# Nanobody mutations against UPF0147 protein DRN63_01755

Target, UPF0147 protein DRN63_01755: MVEVKELEEAIKNLSQILEDRTVPRNIKEAVERAKNALEDESKELKVRIDAAIHALEEVSNDPNMPIYTRTQIWSIVSLLESI

Starting nanobody, numbered sequentially along the chain: QVQLQESGGGLVQPGGSLRLSCAASGFNFIILLMGWFRQAPGKEREFVAASDAGDGSTNYADSVKGRFTISTDNAKNTVYLQMNSLNSGDTAVYYCAARVLEILSDGSERVRTYWGQGTQVTVSS

A model of the two together, with the target as the first chain:
């Protein structure tokens, strides 16, 4: 029930990826979908989290994603899974 | 499906060293990424180090760069973390993590993260 802090941290971290000019556009598109899903207050928290994780998983295997971006996404998914 | 078994934690003096190990076992999975996270009391879990299973590239948190080394033995699905020059800021529970590709019974693919139980590292002054 006190998942708001973790949700806010996940959204902040997703925004940092969106601001990183070195991240490929297709990765940013998935990150933006995940952020939008988390911010959709019309839905239950679990639905928001599941949608965000799904969007991030769509790019998880992209061989062109730098390791530092992969680990950033990994950290965010792990944070979301803890809620 | 996948289990992670950690070992190597303990009590160490400042400036000392420890080596953590983590072995992945199970079936019907391909490891994409293995690494380590840590969580100190009252803090969020934080990334420490990761190794890509395909090309061997590595990434480290800035706080451990130059002191910690991640390595892998892909034949054993095992990742190691050599921790040198330890200080009190390294005291935490260290979690092994693996990001894996699973092939489901309907032929679809799923990516999941599996976590170990954690191993305590304590650096006492």
């Amino acid at each position: 029930m006190v998942e708001v802090k973790e949700l806010e941290e996940a959204i902040k971290n997703l925004s940092q990826i969106l601001e990183d000019r070195t991240v490929p556009r297709n990765i940013k598109e998935a990150v933006e979908r995940a952020k939008n899903a988390l911010e959709d207050e019309s839905k239950e928290l679990k639905v928001r989290i599941d949608a965000a994780i799904h969007a991030l998983e769509e790019v998880s295997n992209d061989p062109n994603m730098p390791i530092y971006t992969r680990t950033q996404i990994w950290s965010i998914v792990s944070l979301l899974e803890s809620i | 499906q996948v289990q992670l078994q950690e070992s190597g934690g303990g009590l160490v003096q400042p400036g000392g060293s420890l080596r953590l190990s983590c072995a992945a076992s199970g079936f019907n999975f391909i490891i994409l990424l293995m690494g380590w996270f840590r969580q100190a009391p009252g803090k969020e879990r934080e990334f420490v180090a990761a190794s890509d299973a395909g090309d061997g590239s590595t990434n480290y948190a800035d706080s451990v760069k130059g002191r910690f080394t991640i390595s892998t033995d892909n034949a054993k699905n095992t990742v190691y973390l050599q921790m040198n020059s330890l200080n009190s800021g390294d005291t935490a529970v260290y979690y092994c993590a693996a990001r894996v590709l699973e092939i489901l019974s309907d032929g679809s693919e799923r990516v999941r993260t599996y976590w170990g139980q954690g191993t305590q590292v304590t650096v006492s002054s």

Nothing was measured in the lab, so every structure and outcome below is a computed prediction.

## 1. Leu32Met

Binder Leu32, in CDR1, only grazed target Asn61. With Leu32Met, the variant was predicted to perform about like its parent, the starting design. Methionine packed against Asn61, probably through its longer reach, but the contact brought no evident benefit and Leu32 was kept.

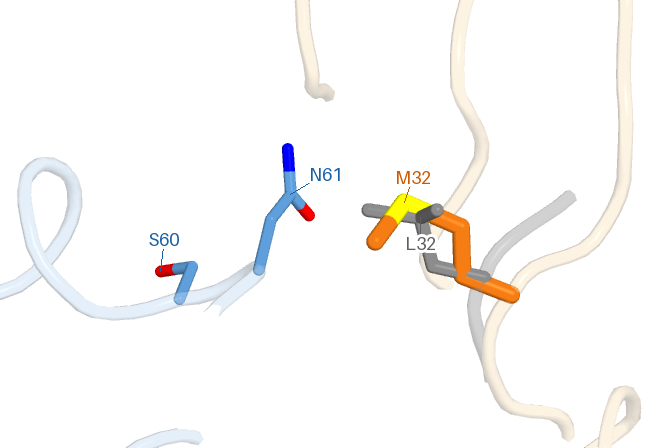
Leu32Met near target Ser60 and Asn61, with the old side chain gray, the new one orange and target residues blue. Here and below, any dashes link polar atoms that lie close in one sampled model; the text follows the consensus of the predictions, so the two can differ.

## 2. Val111Leu

Binder Val111, in CDR3, made only faint contact with target Glu57, Ser60 and Asn61. Val111Leu was predicted to make the nanobody bind better. Leucine packed against target Glu57, while binder Arg99 gained a salt bridge to target Glu81 and binder Glu44 settled against target Lys5. The extra carbon probably let the side chain reach a surface that valine fell short of. This variant became the parent.

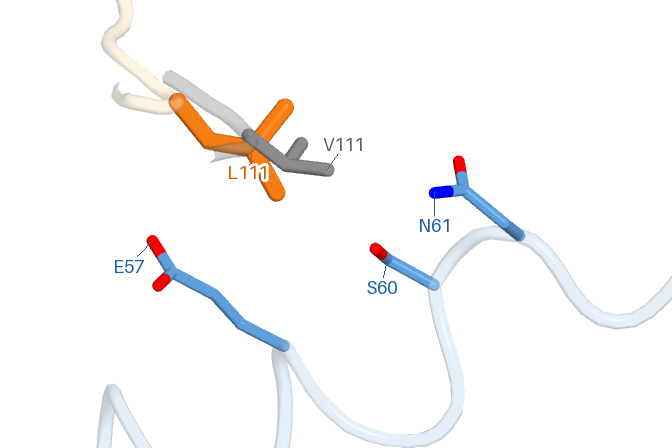
Val111Leu beside target Glu57, Ser60 and Asn61.

## 3. Leu33Ile

Binder Leu33, in CDR1, rested on target Arg70 and Trp74. Predicted binding was impaired by Leu33Ile. The complex could not be modelled with confidence, so there were no new contacts to read. Isoleucine branches closer to the backbone, which may have fitted poorly among this parent's neighboring residues. Leu33 stayed.

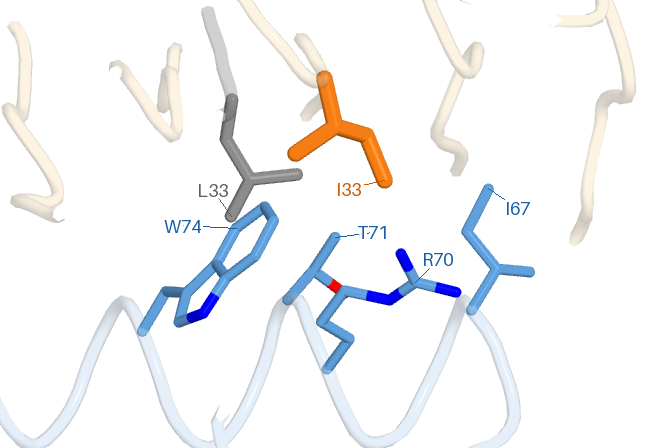
Leu33Ile with target Ile67, Arg70, Thr71 and Trp74.

## 4. Leu111Ile and Thr113Ala

In the binder's CDR3, Leu111 packed against target Glu57, and Thr113 both packed against and hydrogen-bonded to target Trp74. Together, Leu111Ile and Thr113Ala were predicted to disfavor complex formation. No dependable binding geometry emerged. Alanine lacks threonine's hydroxyl and isoleucine has a different shape from leucine, so either could have been responsible. Neither was kept.

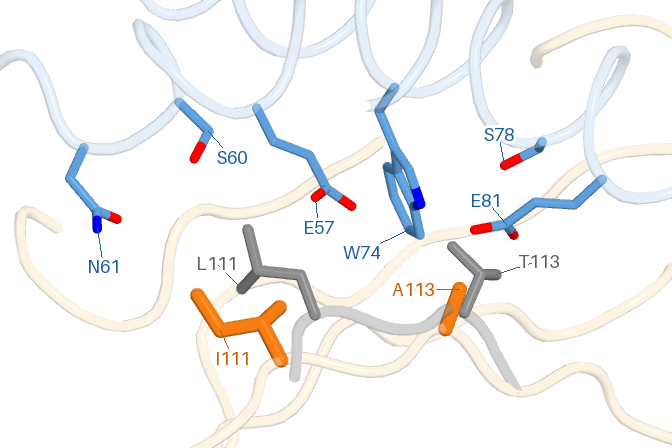
Leu111Ile and Thr113Ala overlaid on the parent's pose, with target Glu57, Ser60, Asn61, Trp74, Ser78 and Glu81.

## 5. Leu33Ala, Thr58Asp and Asn59Asp

Binder Leu33 lay against target Arg70 and Trp74. In CDR2, Thr58 brushed target Ile67, while Asn59 packed on target Tyr68 and hydrogen-bonded to target Thr71. Carrying Leu33Ala, Thr58Asp and Asn59Asp, the variant fell far below the parent in the prediction. Its position on the target was uncertain. Trimming a hydrophobic contact and placing two carboxylates beside uncharged residues were both plausible costs, and the set was dropped.

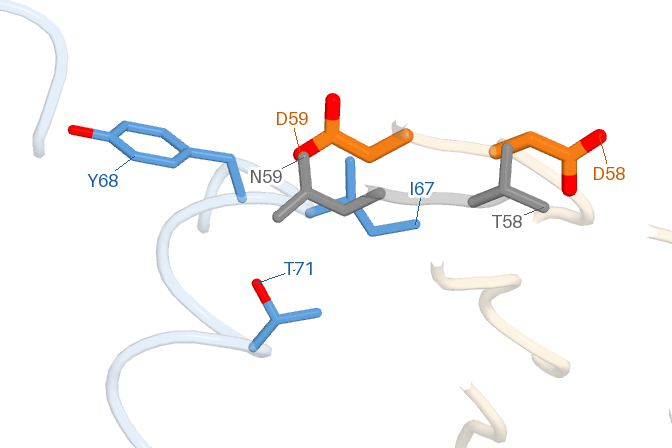
Asn59Asp and Thr58Asp near target Ile67, Tyr68 and Thr71.

## 6. Leu33Ile and Thr113Gly

Binder Leu33 and Thr113 both touched target Trp74, and Leu33 also reached target Arg70. Leu33Ile with Thr113Gly was expected to make the nanobody bind worse. The model found no reliable arrangement for the complex. Glycine removed a side chain from Trp74, but Leu33Ile alone had already hurt this parent, so glycine's share was unclear. The parent was retained.

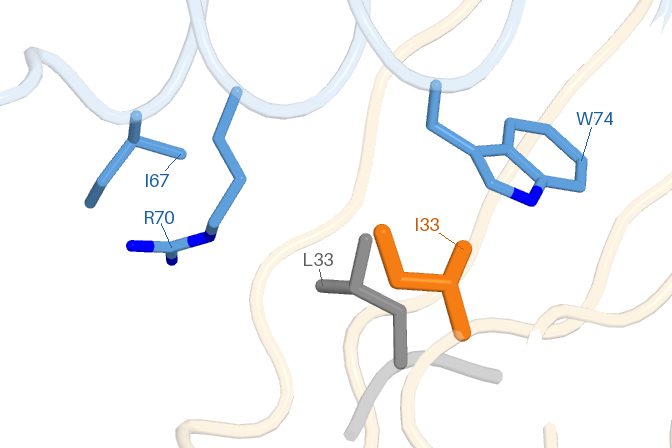
Leu33Ile beside target Ile67, Arg70 and Trp74.

## 7. Leu33Arg, Ala50Met and Thr113Ala

Binder Leu33, Ala50 in CDR2 and Thr113 all packed around target Trp74, with Leu33 also on target Arg70. Under Leu33Arg, Ala50Met and Thr113Ala, computed binding was severely impaired. No trustworthy pose was obtained. Charge repulsion from Arg70, crowding by methionine and loss of the threonine hydrogen bond could each have contributed. All three were discarded.

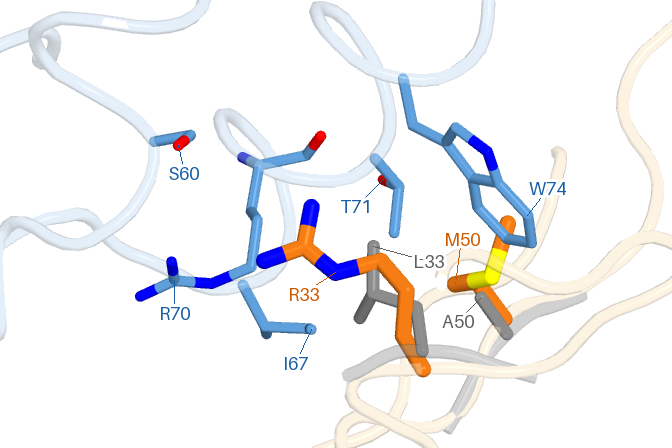
Leu33Arg and Ala50Met overlaid on the parent's pose, with target Ser60, Ile67, Arg70, Thr71 and Trp74.

## 8. Ala98Gly and Arg99Leu

In CDR3, binder Ala98 scarcely reached target Trp74, while Arg99 packed against it and formed salt bridges with target Glu57 and Glu81. Ala98Gly with Arg99Leu was predicted to strongly favor complex formation. Leucine kept the Trp74 packing without the salt bridges, and glycine remained marginal. Binder Arg110 and Leu111 gained backbone hydrogen bonds to target Glu57, and Leu32 packed on target Ser60, though framework contacts with target Ser75 and Lys5 were lost.

A compact hydrophobic residue beside the tryptophan, helped perhaps by glycine's flexibility, may have let the loop sit closer. The two effects were not separated, and both mutations entered the parent.

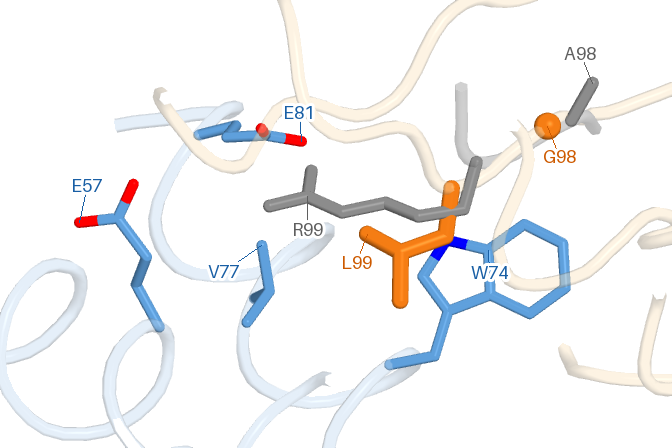
Arg99Leu and Ala98Gly with target Glu57, Trp74, Val77 and Glu81.

## 9. Leu33Ile, Gly54Val and Glu109Arg

Binder Leu33 packed on target Arg70 and Trp74, Gly54 in CDR2 had no stable contact, and Glu109 in CDR3 barely met target Glu57. With Leu33Ile, Gly54Val and Glu109Arg, the variant outperformed the parent in the prediction.

Ile33 added target Thr71 to its contacts, and Val54 packed on Arg70. Arg109 lay against Glu57, formed a salt bridge with it and hydrogen-bonded to its backbone. Binder Asp52 also packed on Arg70, Asp55 gained a salt bridge to it, and Thr58 made a backbone hydrogen bond to target Tyr68. Binder Phe47 left Thr71, and Glu44 lost both a salt bridge to target Lys5 and its proximity to the like-charged target Glu9.

Complementary charge at Glu57 and fuller packing around Arg70 probably helped. Leu33Ile had hurt earlier, so it either suited its new surroundings or was outweighed by its companions. All three were carried forward.

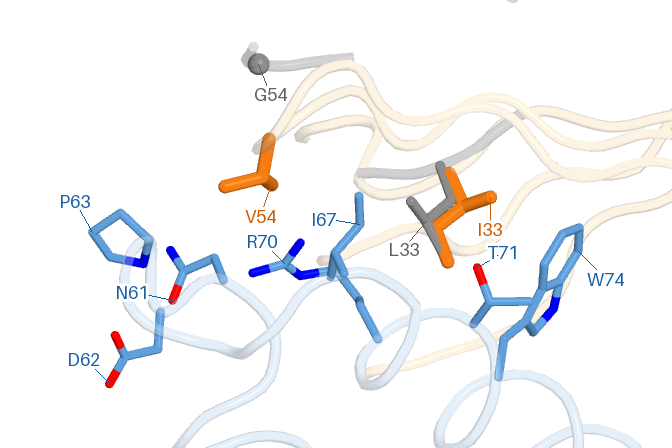
Leu33Ile and Gly54Val with target Asn61, Asp62, Pro63, Ile67, Arg70, Thr71 and Trp74.

## 10. Val54Ala

Binder Val54 packed against target Arg70. Val54Ala was predicted to make the nanobody bind far worse. Alanine held no lasting contact, and binder Asp52 packing, the Asp55 salt bridge and the Thr58 backbone bond were lost too. New packing on target Ile67, Thr71 and Trp74 did not compensate. Valine's bulk appeared to brace CDR2 against Arg70, and it was kept.

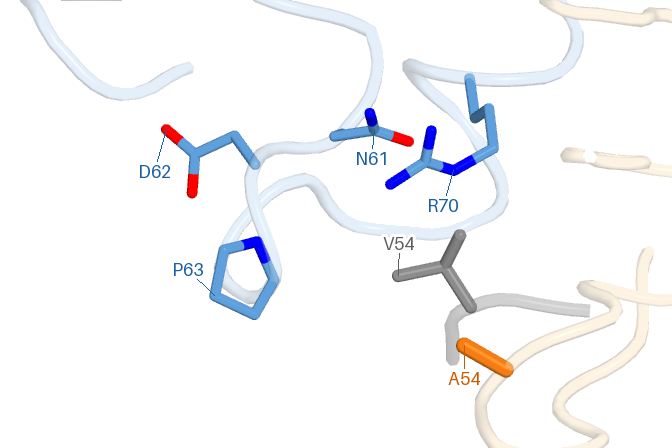
Val54Ala near target Asn61, Asp62, Pro63 and Arg70.

## 11. Gly98Trp and Arg110Thr

In the binder's CDR3, Gly98 skimmed target Trp74 and Arg110 had no persistent target contact. Modelled binding under Gly98Trp and Arg110Thr was greatly impaired. Trp98 still hardly touched Trp74, and Thr110 only grazed target Ile53 and Glu57. Binder CDR2 gained contacts with target Ile67 and Thr71, but lost the Asp55 salt bridge and its hold on target Tyr68. The mutated residues' own contacts did not explain the drop, though tryptophan may have distorted the loop. The parent stood.

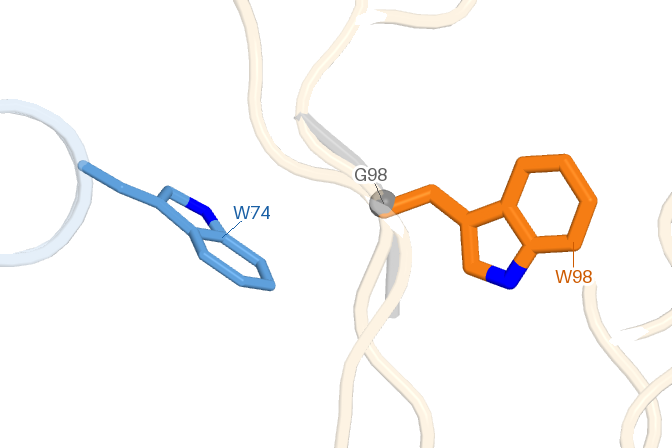
Gly98Trp beside target Trp74.

## 12. Leu111Ile and Thr113Ala

Binder Leu111 now packed on target Leu56, Glu57 and Ser60. Thr113 lay against target Trp74 and hydrogen-bonded to it and to target Glu81. In this parent, Leu111Ile with Thr113Ala was predicted to disfavor complex formation.

Ile111 additionally reached target Ile53 and Val77. Ala113 packed on target Ser78 and kept a backbone bond to Glu81, but lost the side-chain hydrogen bonds. Binder Asp55 and Thr58 also lost their bonds to target Arg70 and Tyr68. Broader packing apparently could not replace these polar contacts, and the pair was set aside.

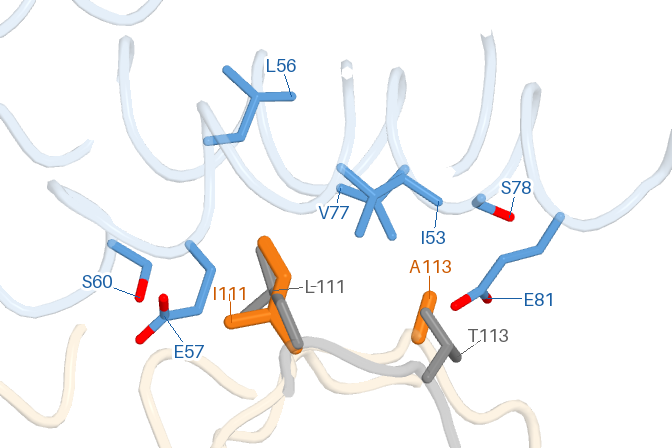
Leu111Ile and Thr113Ala with target Ile53, Leu56, Glu57, Ser60, Val77, Ser78 and Glu81.

## 13. Leu99Glu

Binder Leu99 packed against target Trp74. With Leu99Glu, the variant was computed to perform far below the parent. It could not be placed reliably on the target. Arginine here had paired with target Glu57 and Glu81, so a carboxylate probably faced repulsion while also making a poor partner for the tryptophan ring. Leu99 remained.

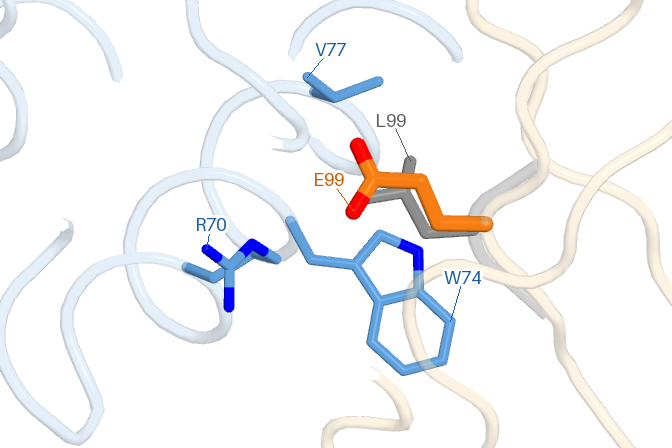
Leu99Glu overlaid on the parent's pose, with target Arg70, Trp74 and Val77.

## 14. Asn59Ser, Leu99Phe and Thr113Ile

Binder Asn59 packed on target Tyr68, Leu99 packed on target Trp74, and Thr113 hydrogen-bonded to Trp74 and target Glu81. Asn59Ser, Leu99Phe and Thr113Ile together were expected to make the nanobody bind much worse.

Ser59 barely reached Tyr68 or target Thr71. Phe99 spread across target Ile73, Trp74 and Val77, while Ile113 packed on target Trp74, Val77 and Ser78 without hydrogen bonds. Binder Leu101 and Arg109 stopped packing on target Glu57, and Thr58 lost its backbone bond. Added bulk may have displaced CDR3, but no single mutation could be blamed. None was kept.

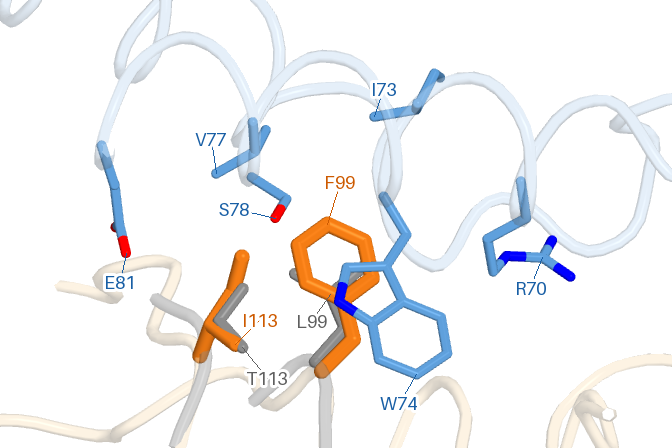
Thr113Ile and Leu99Phe with target Arg70, Ile73, Trp74, Val77, Ser78 and Glu81.

## 15. Leu101Ile and Leu111Thr

Binder Leu101 and Leu111, both in CDR3, packed on target Glu57, with Leu111 also covering target Leu56 and Ser60. Predicted binding under Leu101Ile and Leu111Thr was sharply impaired. The nanobody adopted a different pose, with Ile101 making no stable contact and Thr111 resting on target Asn61. Side chains branched near the backbone may have lacked the reach to hold this patch. Both leucines stayed.

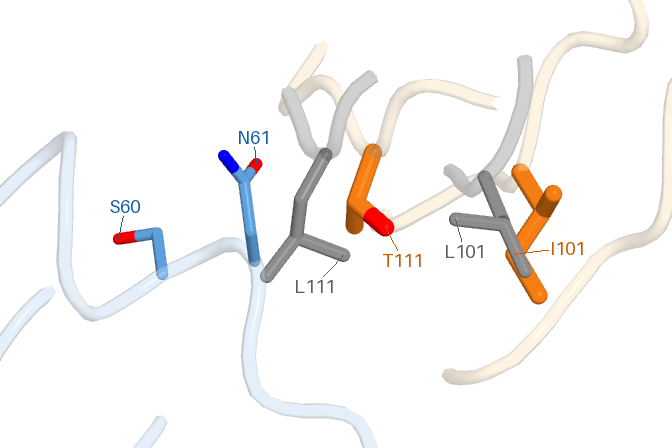
Leu111Thr and Leu101Ile near target Ser60 and Asn61, with the parent overlaid on the variant's pose.

## 16. Ile33Arg

Binder Ile33 packed on target Arg70, Thr71 and Trp74. Ile33Arg was predicted to disfavor complex formation. Arginine still packed on Arg70 and Trp74 and hydrogen-bonded to the backbone of target Ser60, but brought its positive charge close to Arg70. Binder Ser57 gained a hydrogen bond to Arg70, while Val54 left it and Thr58 and Asn59 left target Tyr68. Repulsion and extra length probably unsettled CDR2, and Ile33 was retained.

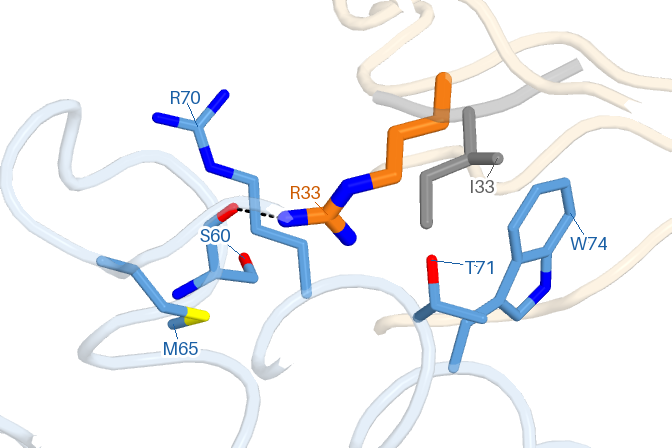
Ile33Arg with target Ser60, Met65, Arg70, Thr71 and Trp74.

## 17. Asp55Ser

Binder Asp55, in CDR2, formed a salt bridge with target Arg70. With Asp55Ser, the variant greatly underperformed the parent in the prediction. Serine only brushed target Ile67 and Arg70, and the backbone bond from binder Thr58 to target Tyr68 disappeared. This single mutation suggested that the charge pair helped anchor the whole loop. Asp55 was kept.

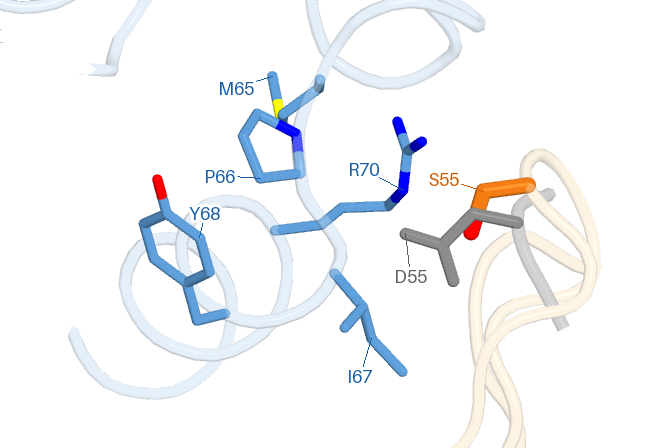
Asp55Ser near target Met65, Pro66, Ile67, Tyr68 and Arg70.

## 18. Val54Ile, Ser57Arg and Leu111Gln

In the binder's CDR2, Val54 packed on target Arg70 and Ser57 on target Ile67, while Leu111 in CDR3 covered target Leu56, Glu57 and Ser60. Val54Ile, Ser57Arg and Leu111Gln were predicted to make the nanobody bind far worse. The binding geometry was left unresolved. Crowding in CDR2, a positive charge near Arg70 or a polar amide against Leu56 could each have contributed. The parent was unchanged.

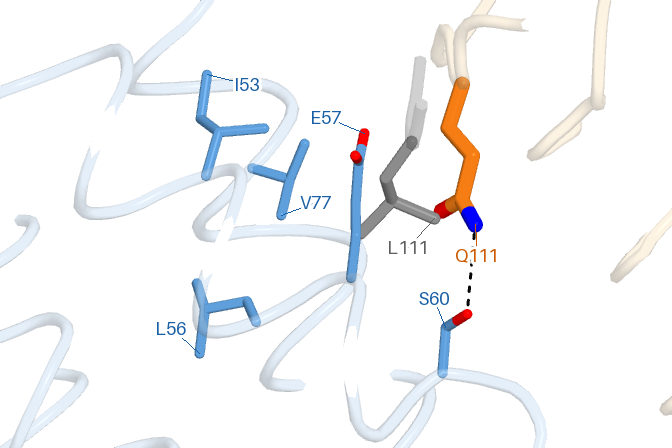
Leu111Gln with target Ile53, Leu56, Glu57, Ser60 and Val77.

## The final design

The best design overall was variant 9, carrying Leu33Ile, Gly54Val, Ala98Gly, Arg99Leu, Glu109Arg and Val111Leu. Its interface was modelled confidently, and it was predicted to bind far better than the starting nanobody.

Final sequence: QVQLQESGGGLVQPGGSLRLSCAASGFNFIILIMGWFRQAPGKEREFVAASDAVDGSTNYADSVKGRFTISTDNAKNTVYLQMNSLNSGDTAVYYCAGLVLEILSDGSRRLRTYWGQGTQVTVSS

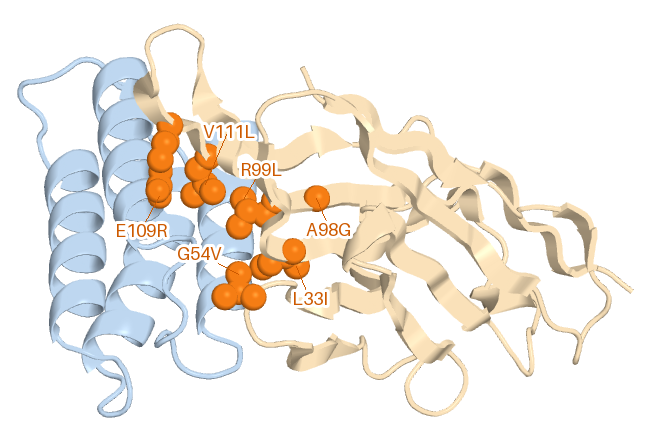
The final complex, with the target pale blue, the binder pale orange and side chains that differ from the start shown as orange spheres.

## What the predictions favored for this target

At target Trp74, the predictions favored a largely hydrophobic surround of binder Ile33, Phe37, Ala97 and Leu99. Position 33 did best with leucine or isoleucine, depending on context. Thr113 added hydrogen bonds to Trp74 and target Glu81, and every variant replacing it fared worse, although it was never mutated alone.

Target Arg70 called for both packing and negative charge, supplied by binder Val54, Asp52 and Asp55. Single mutations supported Val54 and Asp55 most directly. Weaker variants often also lost the neighboring backbone bond between binder Thr58 and target Tyr68.

Around target Leu56, Glu57 and Ser60, the predictions favored leucine at binder position 111, with Leu101 and a positively charged Arg109 against Glu57.

The changes to avoid were arginine at binder position 33, glutamate at 99, and shrinking Val54 or neutralizing Asp55. Tryptophan at 98 and combinations that traded hydrogen bonds for wider hydrophobic contact were also disfavored, though only tested alongside other changes.